The target is a thioesterase from Streptomyces.

Target sequence: MTSLPLFHSTVRPEWIDYNGHMSEAYYVLVFGHATDALMTGTGLGPGYRRSTGCSLYTVESHIRFLQDVPDAAHLAIRTRVLGAAARKAHFAHEMYVVGGSESEPAPDALPVATTELLAVHVDQRTARAAVFPDTIRHRFTELTEPPPPWAGRSIATVA

Starting minibinder sequence: SYMHLVKEVYLKEKNYRVYIFQDEEEKDRFMGAVMDLDNHRLLYRFYAKSIEEALEIIKRLLS

Co-folded model of the target and the binder:
């Protein structure tokens, strides 16, 4: 089983609010980019959408803002696939401040923010949920890991 | 790719916040997001080709 690569981002000065910390808007942006990276890493990127008319759409997520993030911080976002069903995927992102732009979080690091997401595979032509192709569902199965302790309270586990 | 916030709208009735970001390099690429502040939920995230289109999508999603 392989894990998804970390998504890296570096905080820019325009992301900083008047309190001297990254604004909530930019946590949301960074998590959005991490979801895009998940989609690319599982075969659901823009090329898939162009060729099939299908994509993943977030239908529910819960976000936790745990610690302030300073200007110029290097961020690493770990993405965990928590499960997949015929038409749905359950995954989470954990955001960490790290020492360099390509660094990994320390094994005992605590995330500065988390999100847990339920997404549906949708055919955009019909606006209805569609079954994942077998190859993509297999990829999600390969990536699936046990939920972290903080997950599962807000979003039902999928199978 | 780098994006920046170009619009932020607070919807008092539901305590929602709307964000619209624009790609720095692809000027017709925008990301919209709708947050439910009471429940700490991201309700919607989507791409659009203009602020006007993003607002229309949000209006439709929230109707």
């Amino acid at each position: 089983m392989t894990s998804l690569p970390l998504f890296h981002s570096t905080v820019r000065p325009e992301w900083i609010d008047y309190n001297g910390h990254m604004s909530e808007a930019y946590y949301v942006l960074v998590f959005g980019h991490a979801t895009d990276a998940l989609m690319t890493g599982t075969g659901l990127g823009p090329g898939y959408r162009r060729s099939t008319g299908c994509s993943l759409y977030t239908v529910e997520s819960h976000i936790r803002f745990l610690q302030d993030v300073p200007d110029a911080a290097h961020l690493a976002i770990r993405t965990r696939v928590l499960g997949a069903a015929a038409r749905k995927a359950h995954f989470a992102h954990e955001m960490y401040v790290v020492g360099g732009s390509e660094s990994e979080p320390a094994p005992d690091a605590l995330p500065v923010a988390t999100t847990e997401l339920l997404a549906v595979h949708v055919d955009q032509r019909t606006a209805r949920a569609a079954v994942f192709p077998d190859t993509i569902r297999h990829r999600f199965t390969e990536l699936t890991e046990p939920p972290p302790p903080w997950a599962g309270r807000s979003i039902a586990t999928v199978a | 790719s780098y994006m920046h916030l170009v619009k932020e709208v607070y919807l008092k009735e539901k305590n929602y916040r709307v964000y619209i970001f624009q790609d720095e390099e692809e000027k017709d690429r925008f990301m919209g997001a709708v947050m439910d502040l009471d429940n700490h939920r991201l309700l919607y995230r989507f791409y659009a080709k203009s602020i006007e289109e993003a607002l229309e999508i949000i209006k439709r999603l929230l109707s």

All structures and binding outcomes described here are computed predictions, not measurements.

What does the substitution M35S do to the starting binder? The candidate is predicted to bind far worse and is dropped. M35, on the binder's third strand, rests against target V28 and I63, whereas serine only grazes V28. A short, polar side chain probably cannot cover this hydrophobic patch.

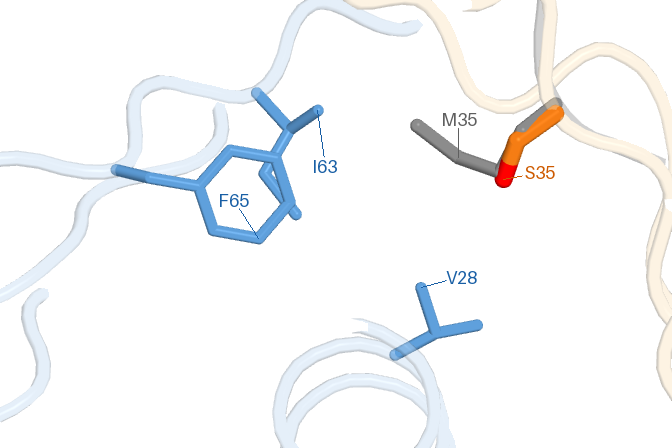
M35S near target V28, I63 and F65, with the old side chain in gray, the new one in orange and target residues in blue. These views use one predicted model apiece and draw its polar contacts as dashes; the text goes by what most predictions agree on, which may be fewer bonds.

How does the binder respond to M3Y, on its first strand? This substitution is predicted to be very damaging, so the starting design remains the current lead. Tyrosine meets target L29 and H33 just as methionine does, but binder Y2 loses contact with target W15. A rigid ring may fit less easily than a flexible chain and disturb its neighbor.

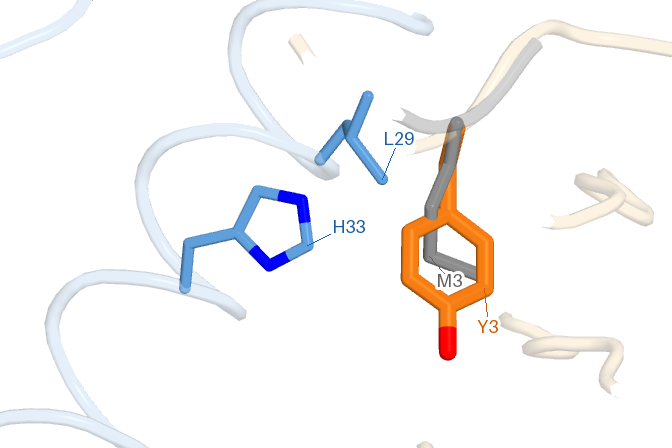
M3Y with target L29 and H33.

What happens with R45Q, on the binder's fourth strand? Predicted binding is much worse, and arginine stays. R45 lies against target G32 and forms a salt bridge with D36, while neutral glutamine only brushes target V28, G32 and T58. Binder R29 picks up a salt bridge to D36, but this apparently does not compensate, and binder M35 also loses its contact with target V28.

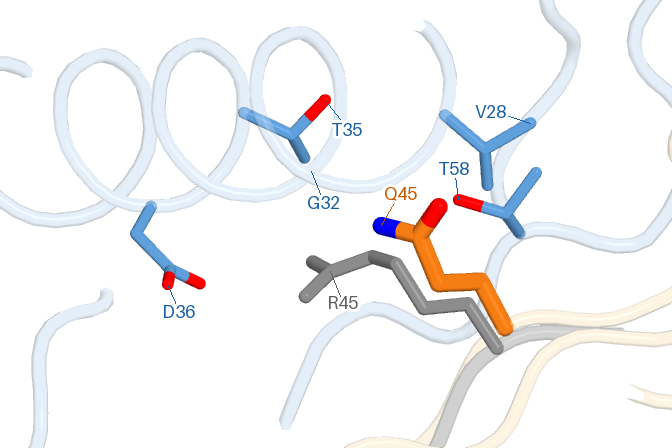
R45Q with target V28, G32, T35, D36 and T58.

What about H40N, on the same strand? It is predicted to be advantageous, and this candidate becomes the current lead. Both residues make a backbone-to-backbone hydrogen bond with I63, on a target strand, but asparagine also nestles against target F65. The smaller side chain may sit more comfortably here, although binder L42 gives up a backbone hydrogen bond to target S61.

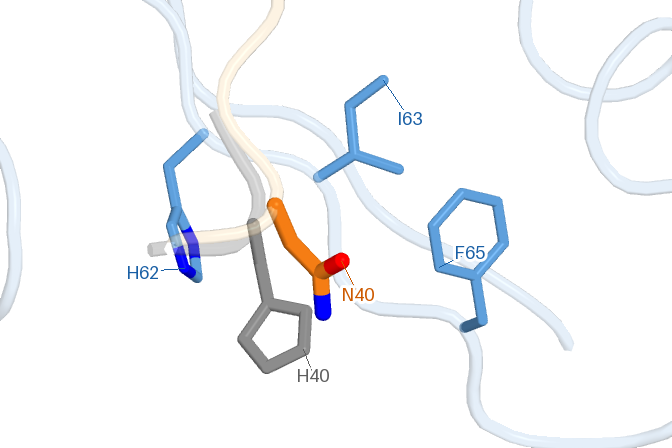
H40N with target H62, I63 and F65.

With N40 in place, how does R45P fare? The candidate is predicted to bind far worse than the current lead and is set aside. Arginine's salt bridge to target D36 and hydrogen bond to the G32 backbone give way to faint contact with T35 and T58. Binder M35 also parts from target V28 and I63, which binder L42 now meets. Proline lacks both the charge and a backbone NH, so it may distort the strand as well.

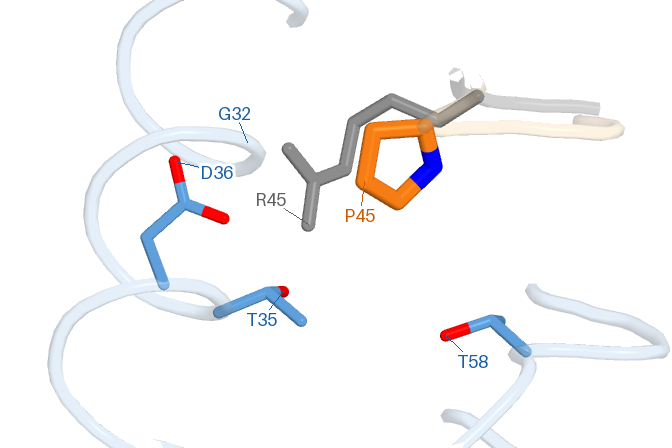
R45P with target G32, T35, D36 and T58.

What is the effect of H4Q, on the binder's first strand? It is predicted to be tolerated, with no clear gain, so the lead keeps H4. Histidine only skims target Y26, while glutamine hydrogen bonds to it and contacts target E14. The bond from binder L42 to target S61 also returns. Added contacts do not necessarily improve a prediction.

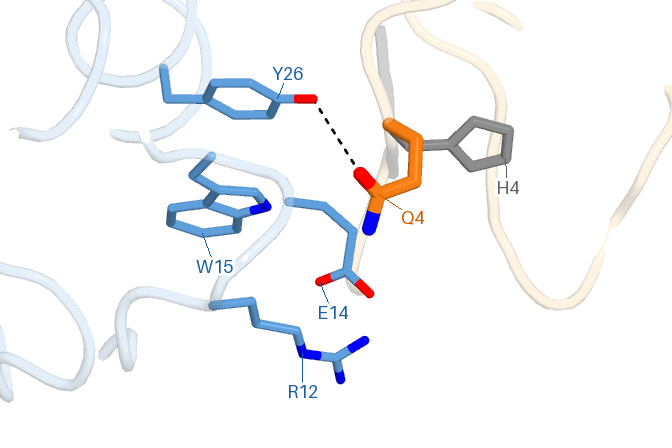
H4Q with target R12, E14, W15 and Y26.

Where does Y19D, on the binder's second strand, leave the design? It is predicted to be severely damaging and is not kept. In the current lead, Y19 covers target A25 and hydrogen bonds to target E24. Aspartate hardly reaches A25, and binder L5 loses that contact too. Losing the ring and placing a negative charge near target E24 could both be costly, despite a new salt bridge from binder R17 to that glutamate.

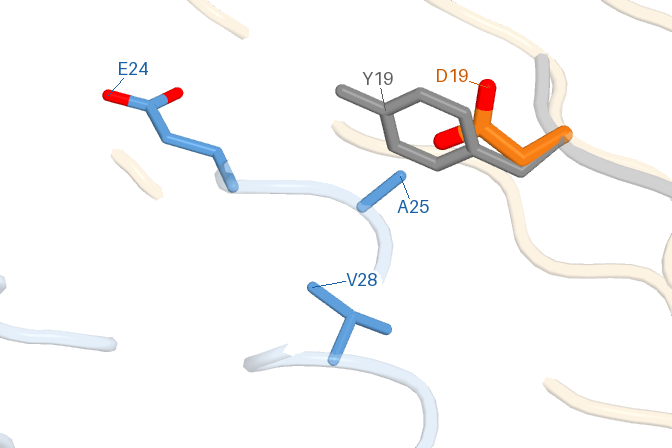
Y19D with target E24, A25 and V28.

How does Y2E, in the binder's N-terminal loop, compare? This candidate is predicted to bind better and takes over as the current lead, carrying N40 with it. Glutamate keeps tyrosine's contacts with target R12 and W15, and trades a hydrogen bond to target E14 for one to H33. That new bond, along with a negative charge near the positive R12, plausibly accounts for the gain.

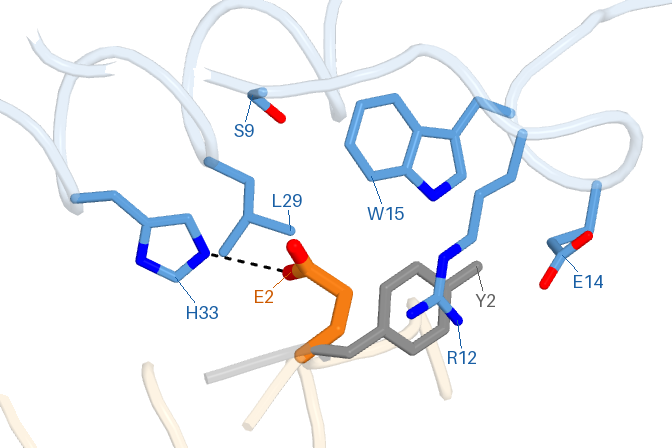
Y2E with target S9, R12, E14, W15, L29 and H33.

What does Y19D do now that the binder carries E2? It is again predicted to be damaging, though less severely, and tyrosine stays. This time aspartate retains the contact with target A25, and binder R17 again pairs with target E24. The contacts alone do not explain the loss, but both candidates suggest that a small acid is a poor replacement for the ring.

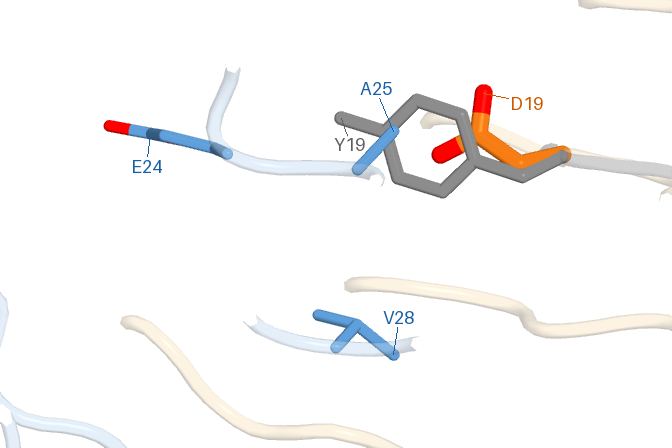
Y19D in the E2-containing binder, with target E24, A25 and V28.

What follows from reversing a charge with R45D? The prediction is for much worse binding, and the lead is unchanged. Arginine lies along target G32 and T35 and pairs with D36, whereas aspartate makes no lasting contact with the target and may be repelled by D36. Glutamine, proline and aspartate all forfeit this position's salt bridge, which points to a need for length and positive charge.

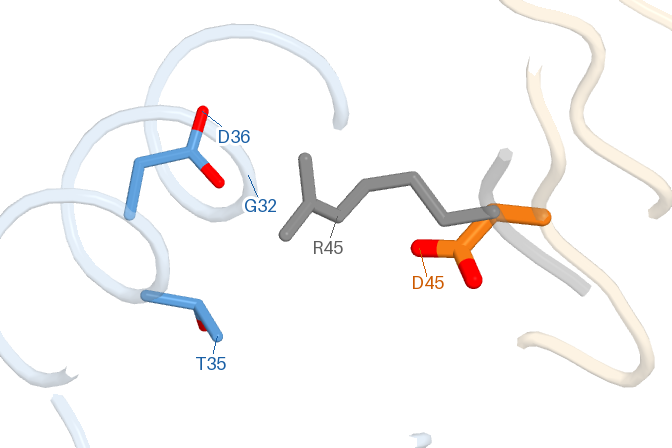
R45D with target G32, T35 and D36.

How does M31F, on the binder's third strand, turn out? It is predicted to be highly damaging, so methionine is retained. Either side chain contacts target L29, and binder R45 merely shifts from lying against target G32 to hydrogen bonding with its backbone. These changes hardly explain so large a loss, though the stiffer ring may fit poorly against the target helix.

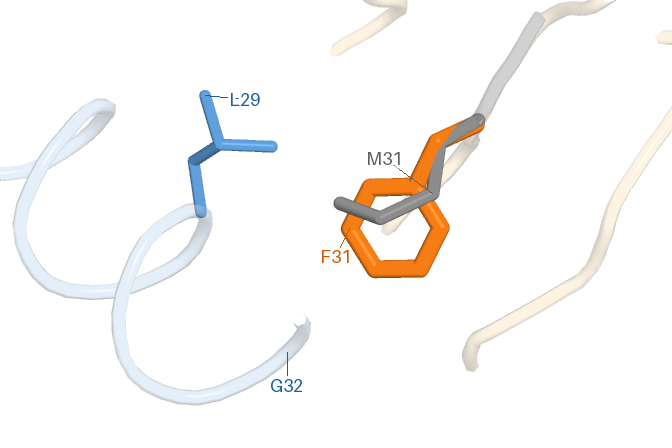
M31F with target L29 and G32.

What comes of A33Y, further along that strand? The candidate is predicted to bind worse and is not carried forward. Alanine only grazes target V28, while tyrosine presses against V28 and L29, and binder R41 and R45 gain hydrogen bonds to the target backbone. However, binder M3 loses target H33, binder M31 loses target L29, and binder N40 loses target F65. The large ring seems to make its contacts at the expense of existing ones.

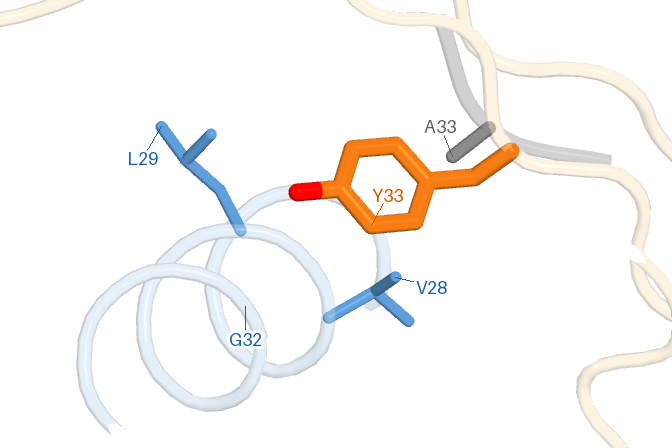
A33Y with target V28, L29 and G32.

Back in the N-terminal loop, what does E2L change? Binding is predicted to be worse, and the current lead keeps glutamate. Leucine still touches target R12 but loses the W15 contact and the hydrogen bond to H33. Since glutamate is favored over both tyrosine and leucine, its acidic tip probably matters more than hydrophobic bulk.

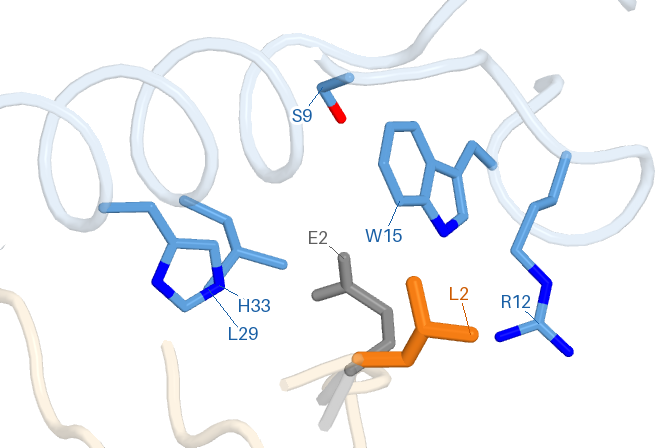
E2L with target S9, R12, W15, L29 and H33.

What is the result of R17F, on the binder's second strand? This substitution is predicted to be damaging and is discarded. Arginine has only a glancing contact with target E24, and phenylalanine has no persistent contact at all. So little changes that the cause is uncertain, but a positive charge near that glutamate may help even without a salt bridge.

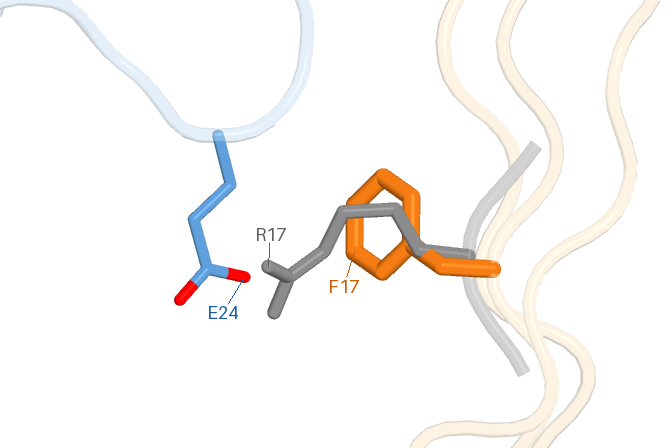
R17F with target E24.

How is M3H received? The candidate is predicted to bind far worse, so M3 remains. Histidine preserves the contacts with target L29 and H33, but binder E2 loses its hydrogen bond to H33. As with tyrosine, a ring at position 3 comes with a lost contact at position 2, suggesting that methionine's flexibility lets both residues settle.

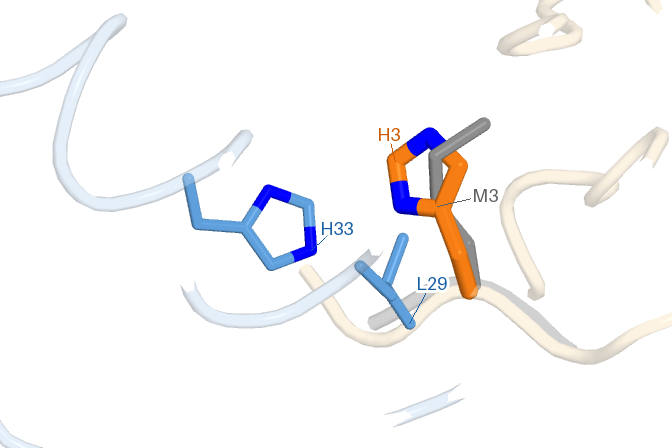
M3H with target L29 and H33.

What does H4R do beside it? Arginine is predicted to be tolerated, binding about as well as the current lead, which stays in place. Like histidine, it makes only light contact with target Y26. Together with the glutamine result, this suggests that the position contributes little to the interface.

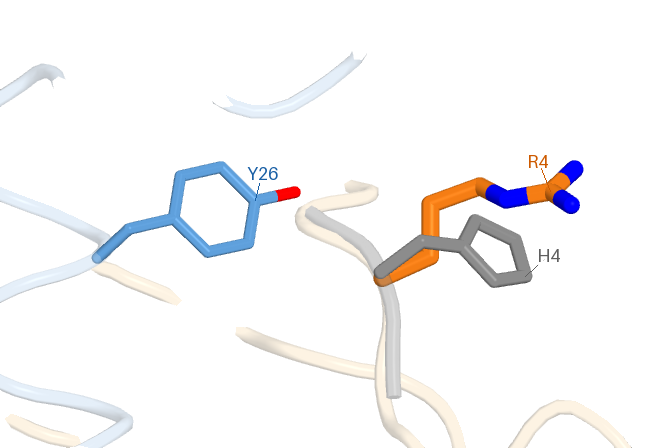
H4R with target Y26.

The best design overall carries H40N and Y2E. It is predicted to bind far better than the starting binder, and its interface is modelled with confidence.

Final sequence: SEMHLVKEVYLKEKNYRVYIFQDEEEKDRFMGAVMDLDNNRLLYRFYAKSIEEALEIIKRLLS

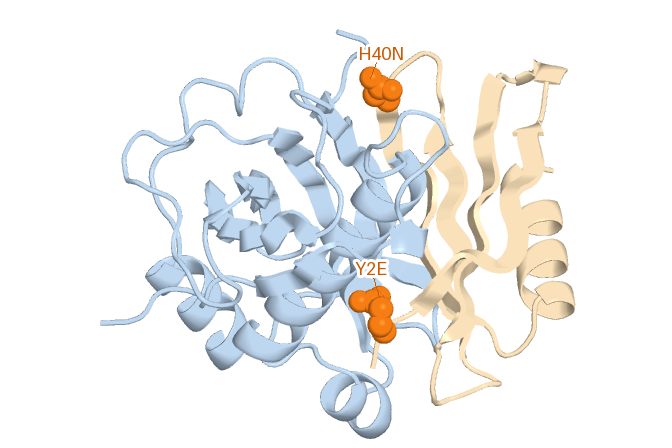
The whole final complex, with the target in pale blue, the binder in pale orange and the substituted side chains, E2 and N40, as orange spheres.

Against this target, the predictions favor a binder whose strands cover the hydrophobic surface formed by target A25, Y26, V28, L29 and I63. Methionine is preferred over the alternatives tried at binder positions 3, 31 and 35, and tyrosine over aspartate at 19. Binder L5 and F21 also line this surface, though neither is varied here.

Around that core, the predictions favor glutamate at binder position 2, near target R12, W15 and H33, and asparagine at 40, pairing with the target I63 backbone and touching F65. They strongly favor a long, positive arginine at 45 to reach target D36, and they prefer arginine to phenylalanine at 17. Binder Y47 also hydrogen bonds to target D36, and binder E24 pairs with target R12, but their importance is untested. Position 4 accepts each polar side chain tried.

The changes predicted to be worth avoiding are rings at binder positions 3, 31 and 33, a small polar residue at 35, an acid at 19, leucine in place of E2, and above all the loss of R45.